The target is an aspartyl-phosphate phosphatase Spo0E family protein from Blautia.

Target sequence: MDRKELKRKIEHTREVLDIAIERKYCSVEVLDISRMLDRLIEEYVTENQQGCVLVQKNQGTVKI

Starting nanobody, numbered sequentially along the chain: QVQLQESGGGLVQAGGSLRLSCAASAANFRNLVLGWYRQAPGKERAAAAAAFTDGGALAADSVKGRFTISRDNAKNTVYLQMNSLKPEDTAVYYCAALDLGYYGPLYWGQGTQVTVSS

Every effect below comes from comparing predicted complexes, so structures and outcomes alike are computed rather than measured.

## Mutant 1: G104R

The binder bearing G104R is predicted to engage the target far less tightly than the starting design, our initial reference. In CDR3, G104 hydrogen-bonds through the backbone to target K9. With arginine, the model cannot place the binder reliably. There may be little room for a side chain here, and a positive charge beside lysine could add repulsion.

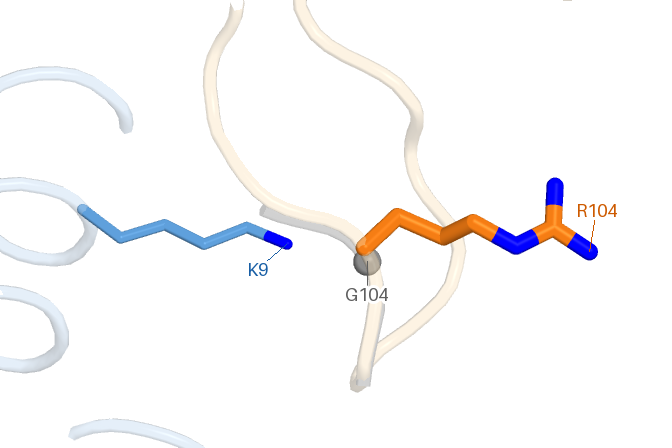
G104R beside target K9, with the old side chain in gray, the new one in orange and target residues in blue. Here and below, any dashes link polar atoms that lie close in one sampled model; the discussion ignores those that don't recur across predictions.

## Mutant 2: A50R, L58T, L100I

Our calculations indicate that A50R, L58T and L100I together disfavor complex formation. In CDR2, A50 grazes target I19 and L58 rests against target I19, R23 and Y25, while L100 in CDR3 meets target E29, I33 and M36. The mutant's binding mode is uncertain. Adding a charge and shortening leucine near I19 could both spoil hydrophobic packing, but their effects cannot be separated.

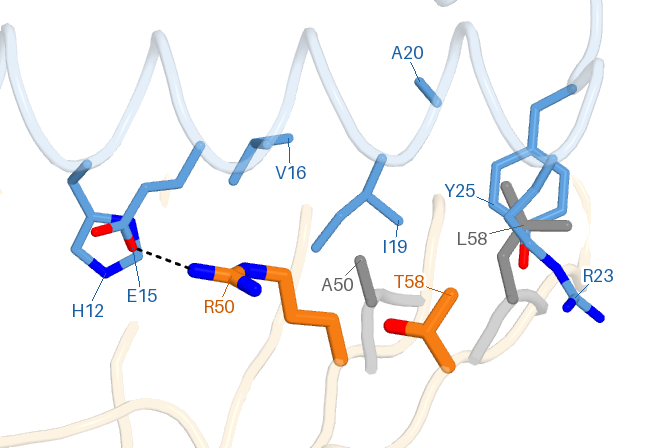
L58T and A50R near target V16, I19, R23 and Y25.

## Mutant 3: G56T

Should the binder carry G56T, its predicted affinity falls sharply. G56 in CDR2 makes a backbone hydrogen bond with target Y25. The mutant gives no dependable complex, so I can only infer that threonine's branched side chain crowds Y25 or strains the loop.

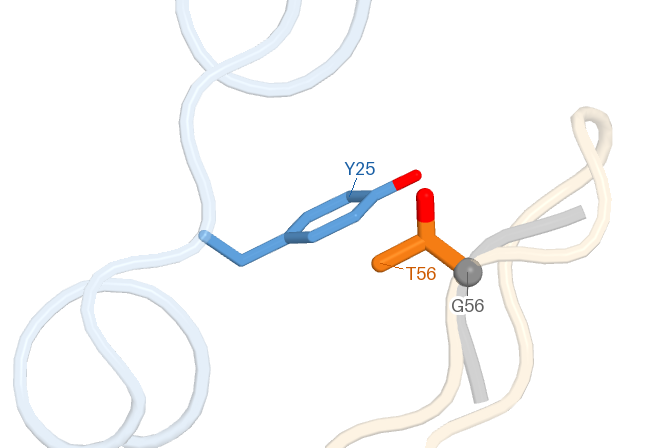
G56T overlaid on the reference pose, beside target Y25.

## Mutant 4: L98M

L98M gives a predicted affinity gain. This CDR3 leucine touches target K9, T13 and M36, and methionine keeps K9 and M36 while trading T13 for H12. Elsewhere, framework A47 gains packing and a backbone hydrogen bond with target E15, while binder L100 loses target M36. A flexible, unbranched hydrophobic chain may settle more easily between the target's helices. This mutant becomes the reference.

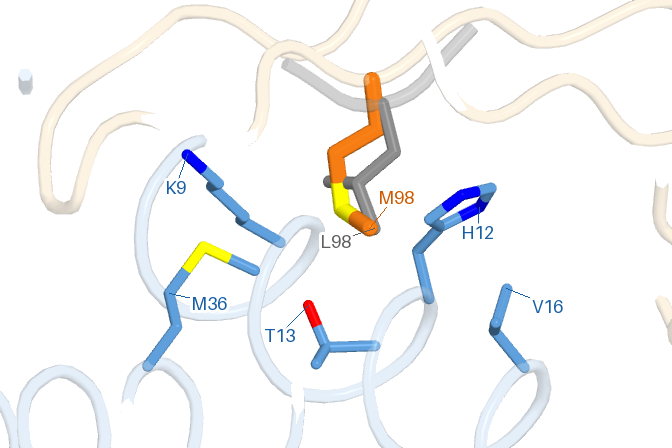
L98M among target K9, H12, T13, V16 and M36.

## Mutant 5: T53S, L58G, M98L

With T53S, L58G and M98L, modelled affinity comes out far behind the reference. In CDR2, S53 keeps threonine's hydrogen bonds to target E29 but loses its packing. G58 gives up target Y25 and only skims I19 and R23, and L98 drops target H12. Binder A50 and F52 pick up contacts, but backbone bonds from binder D61 and D99 disappear. Undoing L98M probably contributes, as may stripping the side chain from position 58.

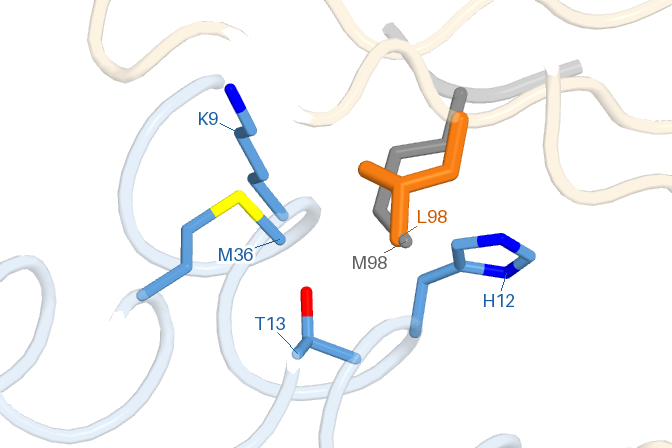
M98L with target K9, H12, T13 and M36.

## Mutant 6: G104W

The binder bearing G104W is expected to hold the target much less tightly than the reference does. Glycine's backbone bond to target K9 brings CDR3 close to the helix, and with tryptophan no convincing arrangement emerges. Since a neutral side chain fares poorly too, crowding or backbone strain seems a better explanation than charge alone.

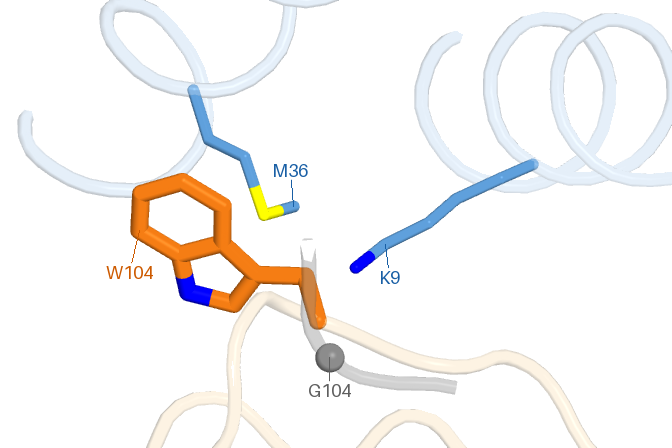
G104W overlaid on the reference pose, with target K9 and M36.

## Mutant 7: F52I, D99I, Y102D

The calculations indicate that F52I, D99I and Y102D strongly disfavor binding. F52 in CDR2 lies against target V16, Y25, E29, V30 and I33. In CDR3, D99 has a backbone bond to target K9, and Y102 leans on target R39. The new contacts cannot be trusted, but removing both aromatic rings plausibly costs more than aspartate could recover by pairing with R39.

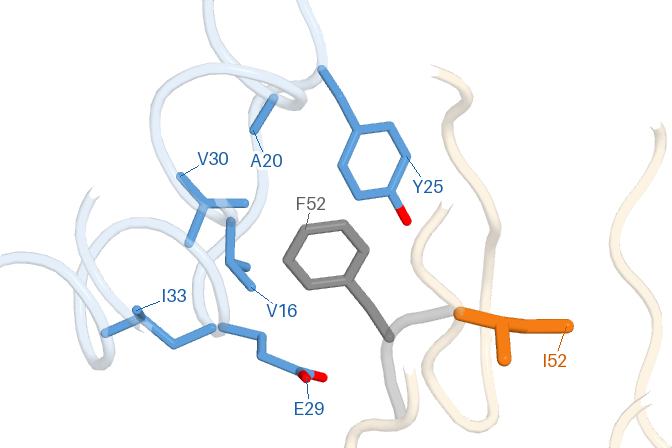
F52I overlaid on the reference pose, among target V16, Y25, E29, V30 and I33.

## Mutant 8: D54H

If the binder carries D54H, its computed affinity drops steeply. D54 in CDR2 hydrogen-bonds to target Y25 and S27 and has a backbone bond to target E29, despite their like charges. Histidine would ease that repulsion, yet leaves the binder without a well-defined position. The compact aspartate's hydrogen-bond geometry may be worth more than its charge penalty.

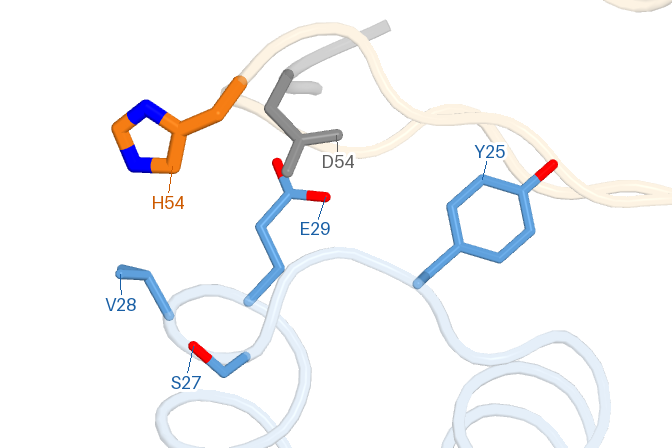
D54H beside target Y25, S27, V28 and E29.

## Mutant 9: L58F, A96L, Y102N

Combining L58F, A96L and Y102N brings a large predicted affinity loss. The replacements enlarge the CDR2 residue covering target I19, R23 and Y25, enlarge a CDR3 residue that just reaches target H12, and remove the ring against target R39. Both crowding and lost packing are plausible, and there is no reliable structure to distinguish them.

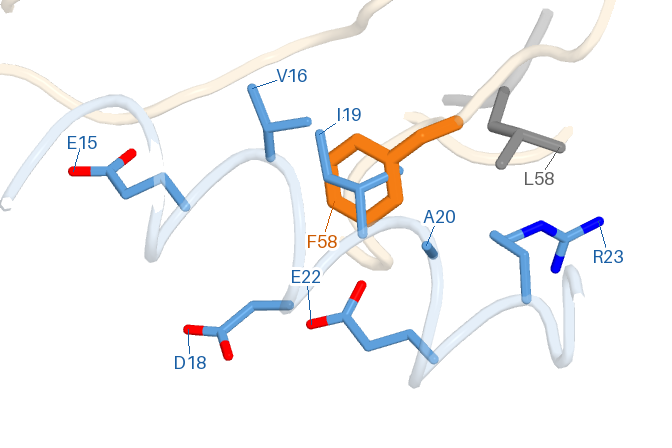
L58F overlaid on the reference pose, near target I19, A20, E22 and R23.

## Mutant 10: G56A, P105D, L106F

The predicted affinity of the mutant with G56A, P105D and L106F comes out far ahead of the reference. A56 exchanges glycine's backbone bond for packing against target Y25. In CDR3, P105 has no consistent partner, whereas D105 forms a salt bridge with target K9. L106 touches target R8 and H12, while F106 covers H12 and T13.

Other contacts shift as well. Binder M98 reaches target I33, binder L100 regains target M36, and binder G101 adds a backbone bond to target R39. Binder Y37 loses a hydrogen bond to target H12, and binder D54 loses some packing. The salt bridge is an attractive explanation, but no replacement is tested alone. All three join L98M in the new reference.

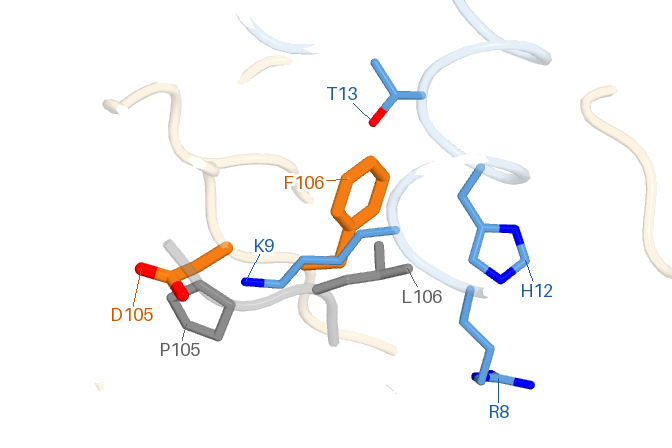
L106F and P105D with target R8, K9, H12 and T13.

## Mutant 11: F52S

With F52S, the binder is modelled to engage the target far more weakly than the reference. The CDR2 phenylalanine spans target V16, E29 and I33, and serine yields no credible complex. This single replacement suggests that the patch needs a large nonpolar cover, which a small hydroxyl side chain cannot supply.

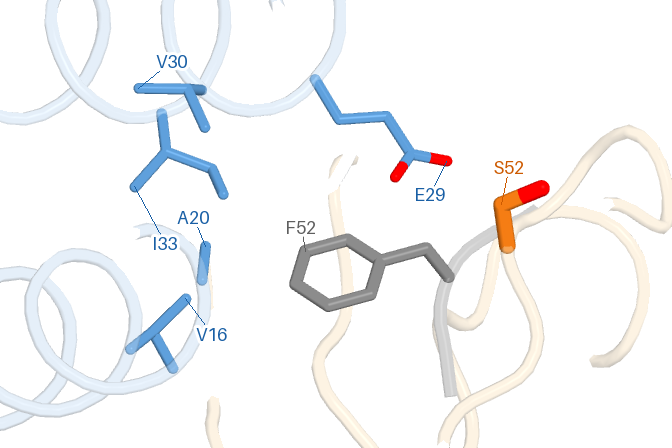
F52S among target V16, A20, E29, V30 and I33.

## Mutant 12: F52I, L58Y, Y103D

By our calculations, F52I, L58Y and Y103D together heavily disfavor complex formation. Both hydrophobic CDR2 side chains change, as does Y103 in CDR3, which contacts target M1, R39, L40 and E43 and hydrogen-bonds to E43. The mutant's placement is unresolved. Aspartate would remove that ring and put an acid near a glutamate, though the CDR2 replacements may matter just as much.

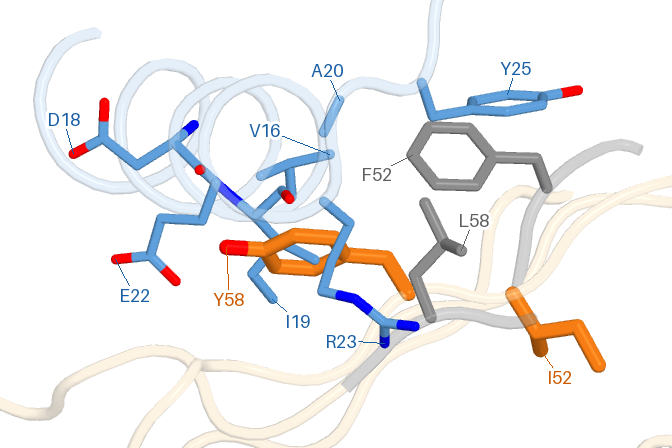
L58Y and F52I overlaid on the reference pose, near target V16, I19, R23 and Y25.

## Mutant 13: D105E

Should the binder carry D105E, its affinity is expected to hold roughly steady. Glutamate preserves the CDR3 salt bridge to target K9 while also approaching the like-charged target E5. Either acid seems able to serve K9, with no evident benefit from extra length. The reference keeps D105.

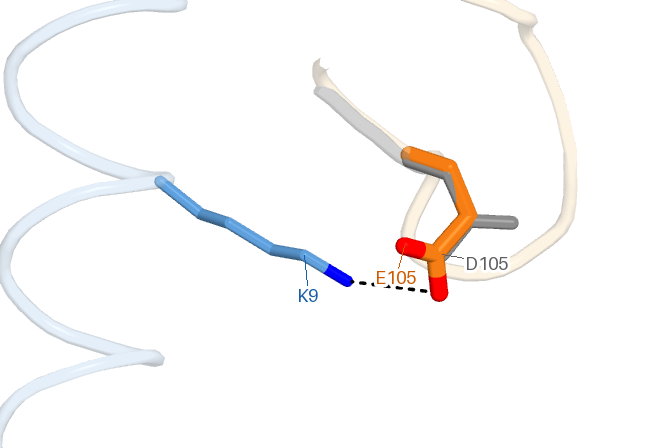
D105E beside target K9.

## Mutant 14: D54N, A56G, M98T

D54N, A56G and M98T produce a large loss in predicted affinity. In the reference, D54 hydrogen-bonds to target Y25, A56 sits against that same ring, and M98 reaches target I33 and M36. No trustworthy complex forms in the model. Threonine may be too short to stand in for methionine, while the other replacements may disturb CDR2 around Y25.

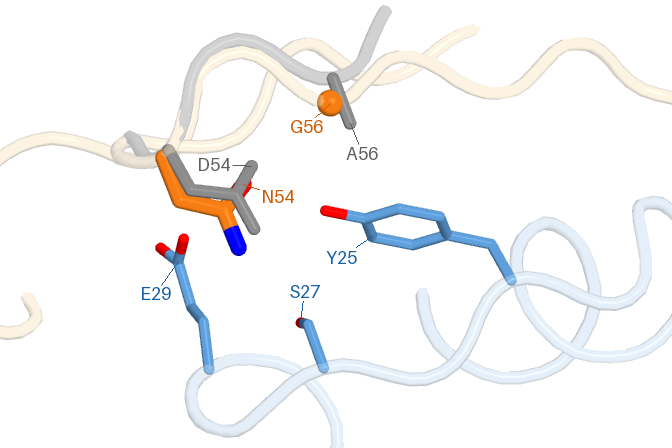
D54N and A56G overlaid on the reference pose, with target Y25, S27 and E29.

## Mutant 15: A56G, G101L, G104S

Set against the reference, the mutant with A56G, G101L and G104S lands far behind in computed affinity. G56 trades alanine's packing for its old backbone bond to target Y25. In CDR3, L101 loses the backbone bond to target R39 and finds no stable partner. S104 loses the bond to target K9, only brushing K9, M36 and L40.

Binder Y102 also lets go of target R39, and binder Y103 of target M1. This spreading loss suggests that one or both CDR3 glycines permit the loop shape that presents the tyrosines.

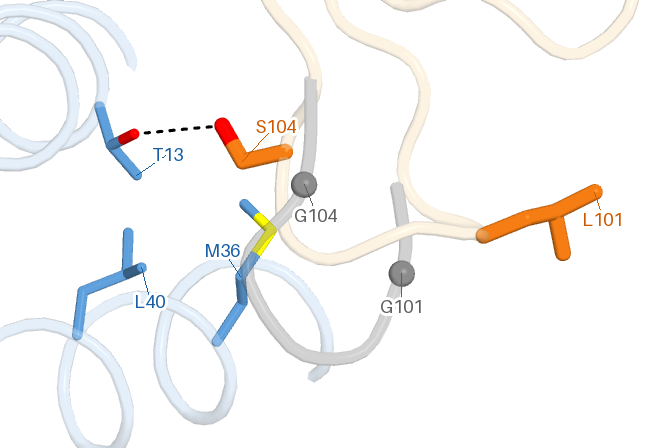
G104S and G101L near target T13, M36 and L40.

## Mutant 16: G101F, Y103T, F106L

The binder bearing G101F, Y103T and F106L is predicted to bind much less tightly than the reference. These CDR3 positions supply a backbone bond to target R39, the ring and hydroxyl near target L40 and E43, and the ring over target H12 and T13. With the mutant's geometry in doubt, any of them could account for the loss.

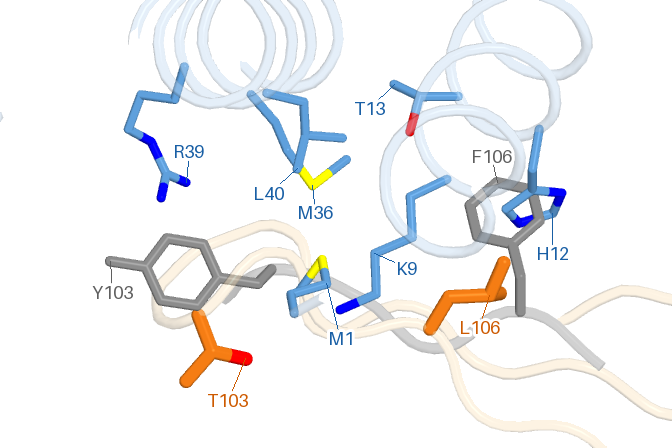
Y103T and F106L with target M1, H12, T13, R39 and L40.

## Mutant 17: L58T, G101L, G104D

Our calculations have L58T, G101L and G104D strongly disfavoring the complex. Threonine offers less hydrophobic surface to target I19, R23 and Y25, and the glycines bonded to target R39 and K9 both acquire side chains. No clear binding mode results. An acid near K9 does not rescue this combination, consistent with position 104 being limited by space or backbone shape.

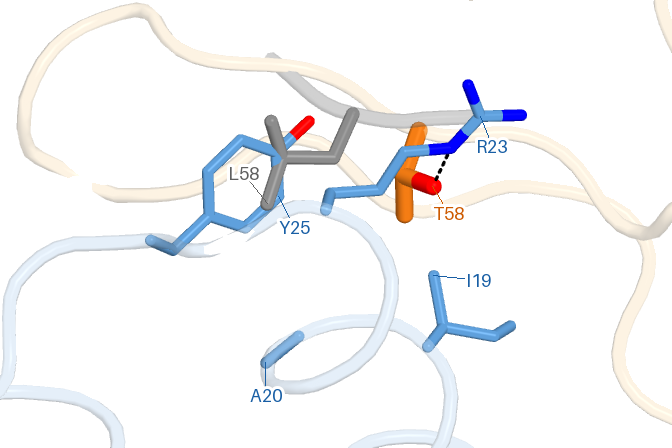
L58T beside target I19, A20, R23 and Y25.

## Mutant 18: L100Q

If the binder carries L100Q, its modelled affinity falls a long way. The CDR3 leucine nestles against target I33 and M36. Glutamine keeps I33 and gains packing and a hydrogen bond with target E29, but loses M36. The new polar bond apparently cannot repay the lost hydrophobic contact and the cost of taking an amide out of water.

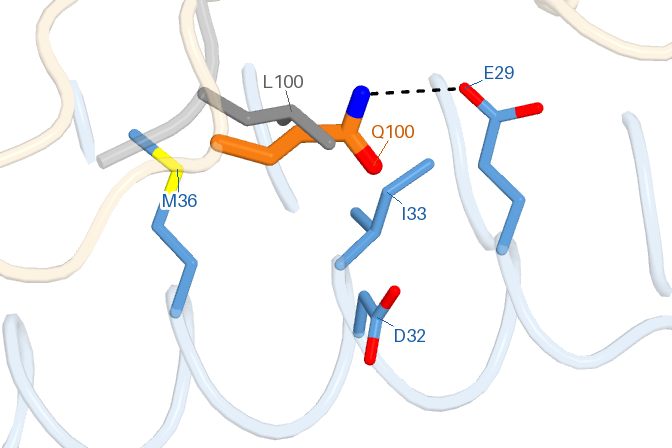
L100Q among target E29, D32, I33 and M36.

## Mutant 19: A56W, A59M, Y103F

A56W, A59M and Y103F together give a steep predicted affinity loss. In CDR2, A56 adjoins target Y25 and A59 lightly touches target I19 and R23, so larger side chains may crowd that edge. Y103F removes the hydroxyl available to bond with target E43. The complex is too uncertain to say which matters most.

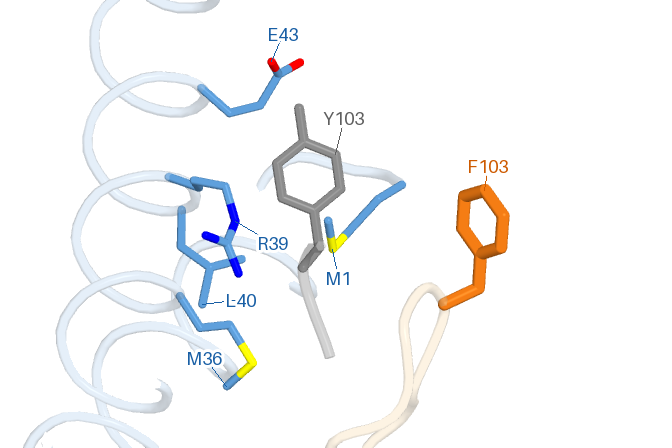
Y103F overlaid on the reference pose, with target M1, M36, R39, L40 and E43.

## The resulting design

The best design carries G56A, L98M, P105D and L106F. It is predicted to bind far better than the start, with a confidently modelled interface.

Final sequence: QVQLQESGGGLVQAGGSLRLSCAASAANFRNLVLGWYRQAPGKERAAAAAAFTDGAALAADSVKGRFTISRDNAKNTVYLQMNSLKPEDTAVYYCAAMDLGYYGDFYWGQGTQVTVSS

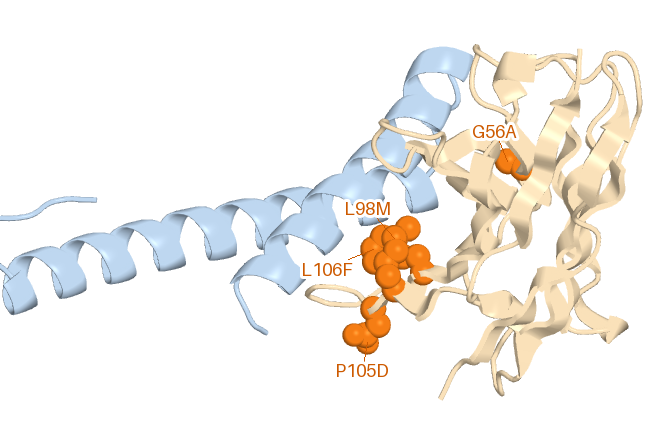
The whole final complex, with the target in pale blue, the binder in pale orange and side chains that differ from the start as orange spheres.

The predictions favor hydrophobic cover for the target's helices: binder F52 over target V16 and I33, and binder M98 and L100 against target I33 and M36. Single replacements support each choice. Binder L58 over target I19, R23 and Y25, and binder Y102 and Y103 around target R39 and E43, also look worth keeping, although they change only in combinations.

Around that core, the models favor binder D54 hydrogen-bonded to target Y25, and they retain the bonds from binder T53 to target E29. Alanine at binder position 56, an acid at 105 facing target K9, and phenylalanine at 106 over target H12 and T13 are favored as a group.

They argue against polar side chains at binder positions 52 and 100, histidine at 54, and branched or bulky residues at 56. Avoid bulk at binder position 104 too, and probably at 101, where glycines appear to let CDR3 lie close enough to make its backbone hydrogen bonds.